The target is cytochrome c from Gammaproteobacteria.

Target sequence: MNKILTLVLTLFGTVLAPTTAWSKDDPAAGAQLYTVHCTACHGANRAGIPPTFPALTDVAKRLQPAQIKEKISKGGGLMPPFSQLSAQEIDNLASYLAK

Starting antibody Fv, numbered sequentially along each chain: VH: QVQLQQSGAELAKPGASVNLSCKASGYTFTDHYIHWVKQRPGQGLEWIGYIYPDDGLISYNQQFKDKATLTADKSSSTAYMQLSRLTYEDSSVYYCARMFTDPRTLTRYIDVWGTGTTVTVSS VL: DVLMTQIPLSLPVSLGDQASISCRSSQNLSYRLGIIGLEWYLQKPGQSPKLLIYKASNRFSGVPDRFSGSGSGTDFTLKISRVEAEDLGVYYCFQGLHFPPTFGSGTKLEIK

All structures and effects on binding below come from computation rather than measurement.

## Candidate 1: heavy-chain R108K

Heavy-chain R108K was predicted to give a better binder and became the running best. In CDR-H3, Arg108 had rested against target Leu78, while Lys108 reached both Leu78 and Thr52. Nearby, heavy-chain Leu106 gained contact with target Phe53. Lysine keeps the positive charge but has a smaller tip, which may have fitted more easily between these two target loops.

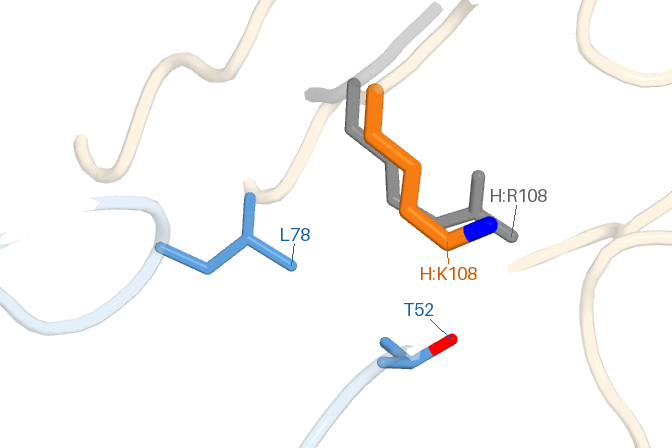
Heavy-chain R108K, with the old side chain in gray, the new one in orange, and target Thr52 and Leu78 in blue. Only one of the repeated predictions is pictured each time, with dashes for its possible hydrogen bonds; only those that persist from model to model count as bonds in the text.

## Candidate 2: heavy-chain Y33W/light-chain P101I

The computed binding call for heavy-chain Y33W/light-chain P101I was a loss, and neither mutation was kept. Tyr33 in CDR-H1 had only grazed target Gly77, and Pro101 in CDR-L3 had sat against target Pro51. The mutant could not be placed reliably on the target, so its contacts offered no explanation, and either mutation could have been responsible.

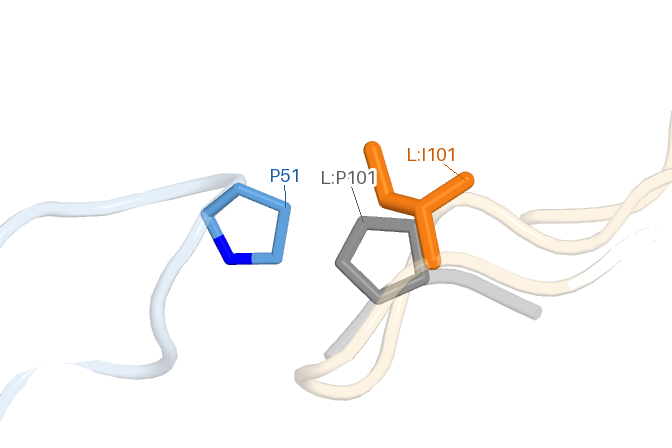
Light-chain P101I beside target Pro51.

## Candidate 3: light-chain L33N

The prediction classified light-chain L33N as affinity-reducing, so the leucine stayed. Leu33 in CDR-L1 had made a nonpolar contact with Ala40, in a target helix. Polar asparagine may have been a poor substitute in this setting, but with no dependable model of the complex, that remained a guess.

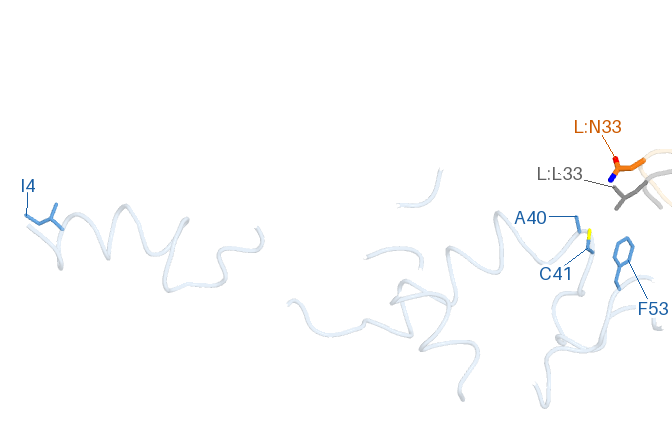
Light-chain L33N with target Ala40, Cys41 and Phe53.

## Candidate 4: light-chain F99S

Binding was modelled for light-chain F99S, which helped and joined the running best. This CDR-L3 position formed a backbone-to-backbone hydrogen bond with target Pro50 both before and after, an interaction that needs no aromatic ring. The phenylalanine was apparently dispensable, although the unchanged contact did not explain why serine did better.

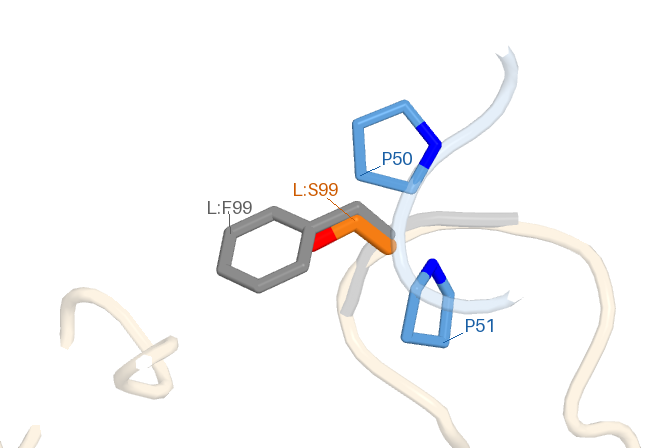
Light-chain F99S next to target Pro50 and Pro51.

## Candidate 5: light-chain L33N

Binding-wise, light-chain L33N, now on the Ser99 background, was predicted to be impaired and was dropped. Asn33 lost the leucine's contact with target Ala40 and found no stable replacement. Light-chain Tyr31 gained a hydrogen bond to the Ala40 backbone, but its neighbor Arg32 lost its bonds to the backbone of target Thr39 and Ala40. The leucine may therefore have helped position this stretch of CDR-L1.

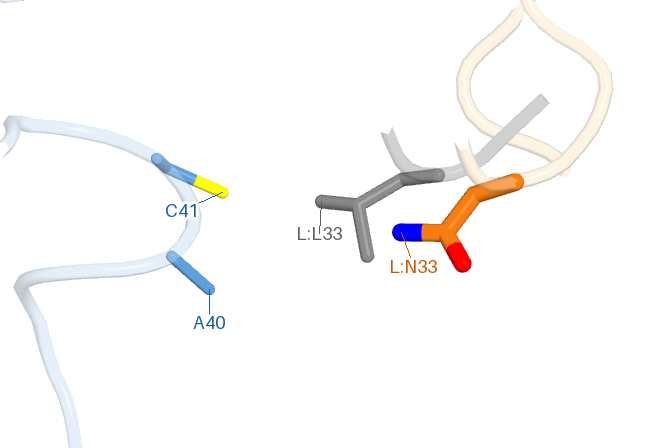
Light-chain L33N near target Ala40 and Cys41.

## Candidate 6: heavy-chain L106I

For predicted binding, heavy-chain L106I was about neutral, leaving the running best unchanged. Leu106 in CDR-H3 had by now only brushed target Phe53 and Leu78, whereas isoleucine settled against Phe53. The two side chains are similarly hydrophobic and differ in where they branch, so the exchange plausibly offered little net benefit.

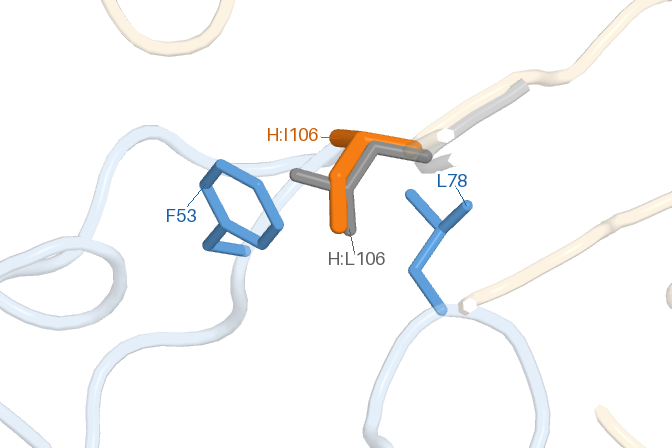
Heavy-chain L106I with target Phe53 and Leu78.

## Candidate 7: heavy-chain Y50V/light-chain R32K/P101M

Heavy-chain Y50V with light-chain R32K/P101M came out as a better predicted binder, and all three mutations were carried forward. In CDR-H2, Val50 still touched target Pro51 but gave up the tyrosine's hydrogen bond to its backbone. Light-chain Met101 kept the proline's contact with Pro51, and heavy-chain Ser59 joined in there.

Light-chain Lys32 only skimmed target Thr39 and Ala40, where arginine had made hydrogen bonds, and light-chain Ser99 lost its backbone bond to target Pro50. A better nonpolar fit around the Pro51 ring may have outweighed those losses, but no mutation was tested alone.

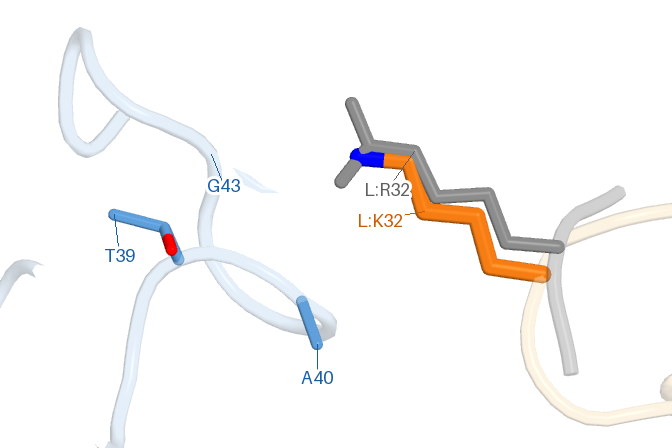
Light-chain R32K alongside target Thr39, Ala40 and Gly43.

## Candidate 8: heavy-chain V50P/Y52D

The binding call for heavy-chain V50P/Y52D was a predicted loss, so both were discarded. Pro50 in CDR-H2 retained the contact with target Pro51. In the same CDR, Tyr52 had lain across target Gly76 and Gly77 and hydrogen-bonded to the Gly77 backbone, whereas Asp52 formed a salt bridge with target Lys71.

Heavy-chain Trp47 and Asp55 gained contacts with target Pro51 and Leu63, respectively. Light-chain Tyr31 lost its bond to target Cys41, and light-chain Leu97 left target Ile49. Glycines expose backbone that a flat ring can cover, so removing the ring may have been costly, though proline could also have strained CDR-H2.

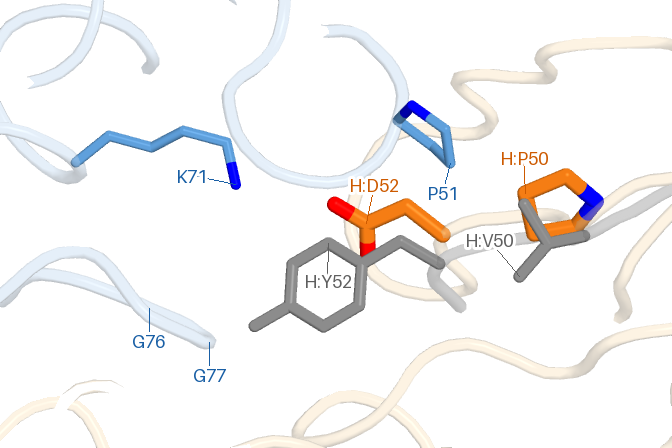
Heavy-chain V50P/Y52D with target Pro51, Lys71, Gly76 and Gly77.

## Candidate 9: light-chain Y31W

Light-chain Y31W was computed to be affinity-reducing and was not kept. Tyr31 in CDR-L1 had contacted target Ile49 and Phe53 and hydrogen-bonded to the Cys41 backbone. Tryptophan preserved both nonpolar contacts but not the bond, and heavy-chain Leu57 came away from target Arg62. The bulkier ring may have shifted how the antibody sat.

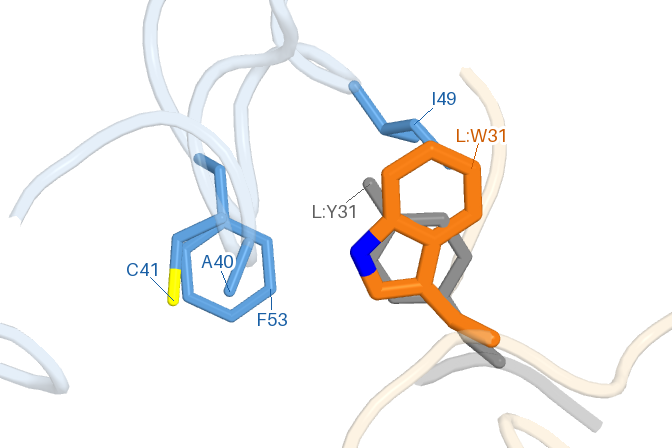
Light-chain Y31W among target Ala40, Cys41, Ile49 and Phe53.

## Candidate 10: light-chain Y31H

Light-chain Y31H neither clearly helped nor hurt modelled binding, so tyrosine remained. Histidine held on to target Ile49 but lost both the Phe53 contact and the Cys41 hydrogen bond. Since that cost so little, tryptophan's problem was more likely its size than the missing bond.

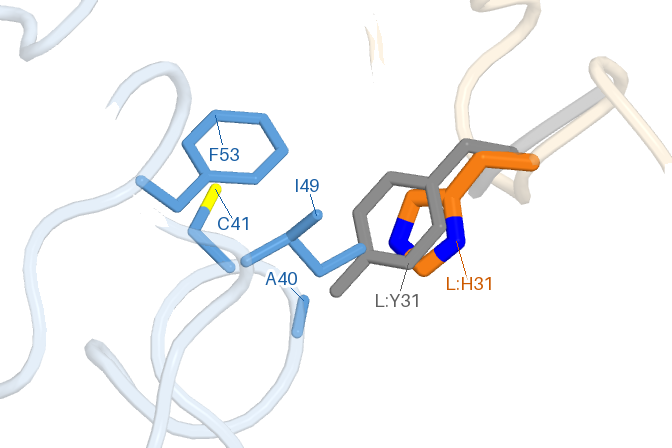
Light-chain Y31H among target Ala40, Cys41, Ile49 and Phe53.

## Candidate 11: light-chain L97F

Binding-wise, the light-chain L97F variant was predicted to be essentially unchanged and was not adopted. Phe97 in CDR-L3 kept the leucine's contact with target Ile49, and also touched target Thr52 and made a backbone hydrogen bond to it. Light-chain Tyr31 lost its bond to target Cys41. The added contacts brought no evident advantage.

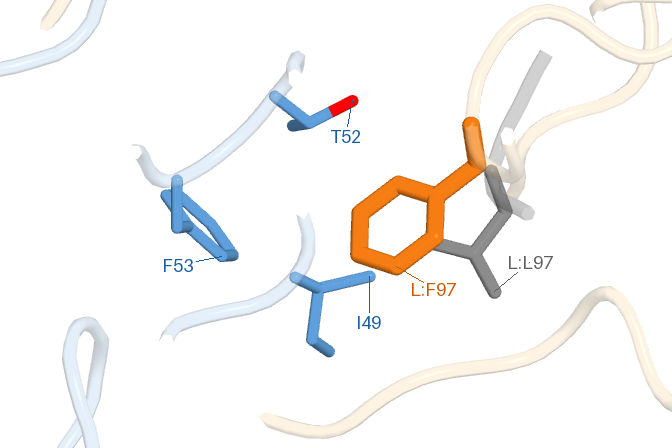
Light-chain L97F beside target Ile49, Thr52 and Phe53.

## Candidate 12: heavy-chain Y52F/light-chain L29V

For binding to the target, heavy-chain Y52F/light-chain L29V was predicted to be beneficial, and the pair entered the running best. Heavy-chain Phe52 still covered target Gly76 and Gly77 but, lacking the hydroxyl, made no hydrogen bond to Gly77. Position 29 in CDR-L1 had no persistent target contact as either residue, and light-chain Tyr31 lost its bond to target Cys41.

The ring thus seemed sufficient over the glycines. The contacts did not explain the gain, which could have come from either mutation, including an indirect effect of valine on loop shape.

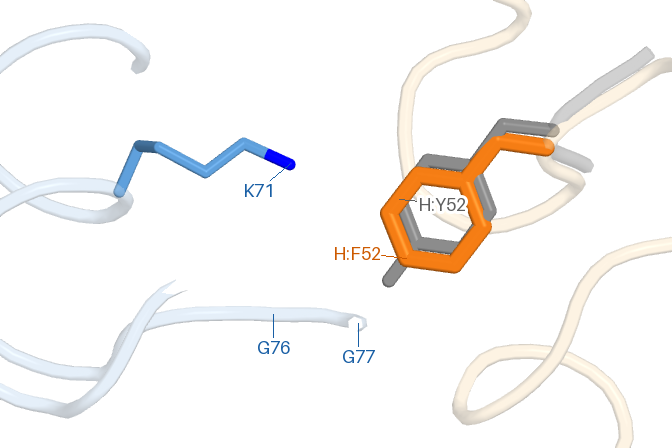
Heavy-chain Y52F with target Lys71, Gly76 and Gly77.

## Candidate 13: heavy-chain L106I

On this background, heavy-chain L106I was again a roughly neutral change by prediction, and leucine stayed. Leu106 had made only glancing contact with target Leu78, while Ile106 leaned on target Phe53. As before, reaching Phe53 from here seemed to add little.

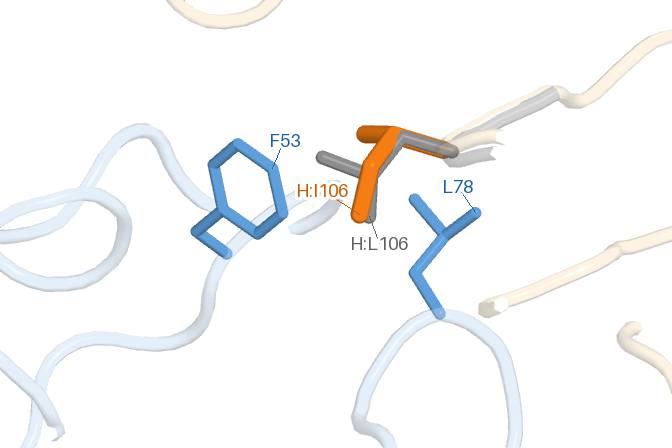
Heavy-chain L106I near target Phe53 and Leu78.

## Candidate 14: heavy-chain F52Y/K108Y

The computed call for heavy-chain F52Y/K108Y was a loss in binding, and the running best stood. Tyr52 restored the hydrogen bond to target Gly77 while still covering both glycines. Tyr108 touched target Thr52 and Leu78 as lysine had, but heavy-chain Asp55 lost its close packing against target Lys71. A rigid, uncharged ring may suit position 108 less well than lysine, although its effect was not separated from the reversion.

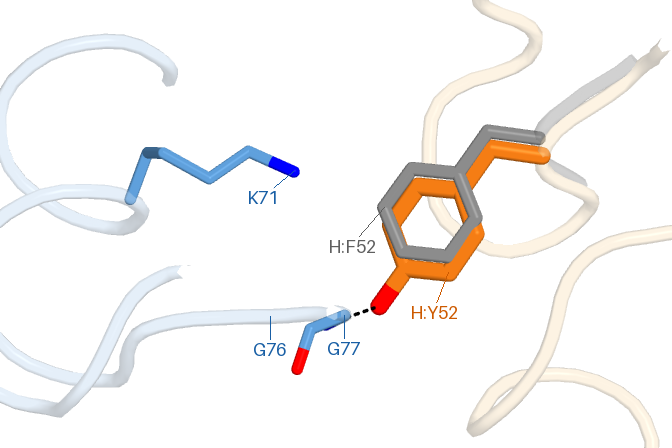
Heavy-chain F52Y beside target Lys71, Gly76 and Gly77.

## Candidate 15: heavy-chain F52Y/light-chain L33N/G96S

Heavy-chain F52Y with light-chain L33N/G96S was predicted to be about affinity-neutral and was not retained. Heavy-chain Tyr52 regained its bond to target Gly77. This time light-chain Asn33 hydrogen-bonded to the target Ala40 backbone and contacted Ala40 and Phe53. In CDR-L3, Ser96 made a backbone hydrogen bond to target Thr52, which glycine had hardly reached.

Heavy-chain Leu106 picked up target Phe53 as light-chain Tyr31 lost it, and light-chain Leu97 met target Thr52. Asn33 had fared worse twice as a single mutation, so its effect probably depended on the surrounding sequence.

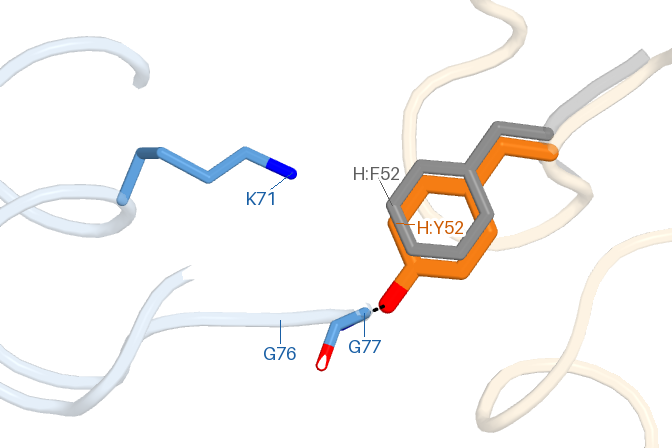
Heavy-chain F52Y near target Lys71, Gly76 and Gly77.

## The overall best and what the predictions favor

Candidate 12 was the overall best, predicted to bind far better than the start, with moderate confidence in its modelled interface. It carried heavy-chain Y50V/Y52F/R108K and light-chain L29V/R32K/F99S/P101M.

Final sequence: VH: QVQLQQSGAELAKPGASVNLSCKASGYTFTDHYIHWVKQRPGQGLEWIGVIFPDDGLISYNQQFKDKATLTADKSSSTAYMQLSRLTYEDSSVYYCARMFTDPRTLTKYIDVWGTGTTVTVSS VL: DVLMTQIPLSLPVSLGDQASISCRSSQNVSYKLGIIGLEWYLQKPGQSPKLLIYKASNRFSGVPDRFSGSGSGTDFTLKISRVEAEDLGVYYCFQGLHSPMTFGSGTKLEIK

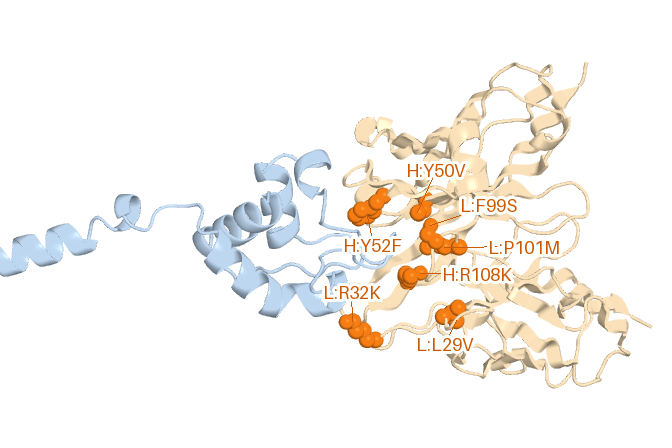
The whole final complex, with the target in pale blue, the binder in pale orange and side chains that differ from the start as orange spheres.

The predictions favored mostly nonpolar coverage of two target loops. On the first, heavy-chain Val50 and Ser59 and light-chain Met101 surrounded target Pro51. Light-chain Tyr31 covered target Ile49 and, with light-chain Ile35, Phe53, while heavy-chain Leu57 met target Pro54 and Arg62. On the second, an aromatic ring at heavy-chain 52 lay over target Gly76 and Gly77, and heavy-chain Thr101 and Pro103 followed the loop to Pro80. Flexible heavy-chain Lys108 bridged both loops. On the helices, heavy-chain Asp54 and Asp55 formed salt bridges with target Lys71, and light-chain Leu33 covered target Ala40.

Only heavy-chain Lys108 and light-chain Ser99 were isolated as predicted gains. The predictions argued against tryptophan at light-chain 31, asparagine alone at light-chain 33 and, as combinations, heavy-chain V50P/Y52D, heavy-chain F52Y/K108Y and heavy-chain Y33W/light-chain P101I. Overall, they favored side chains of the right size and shape over extra hydrogen bonds or salt bridges.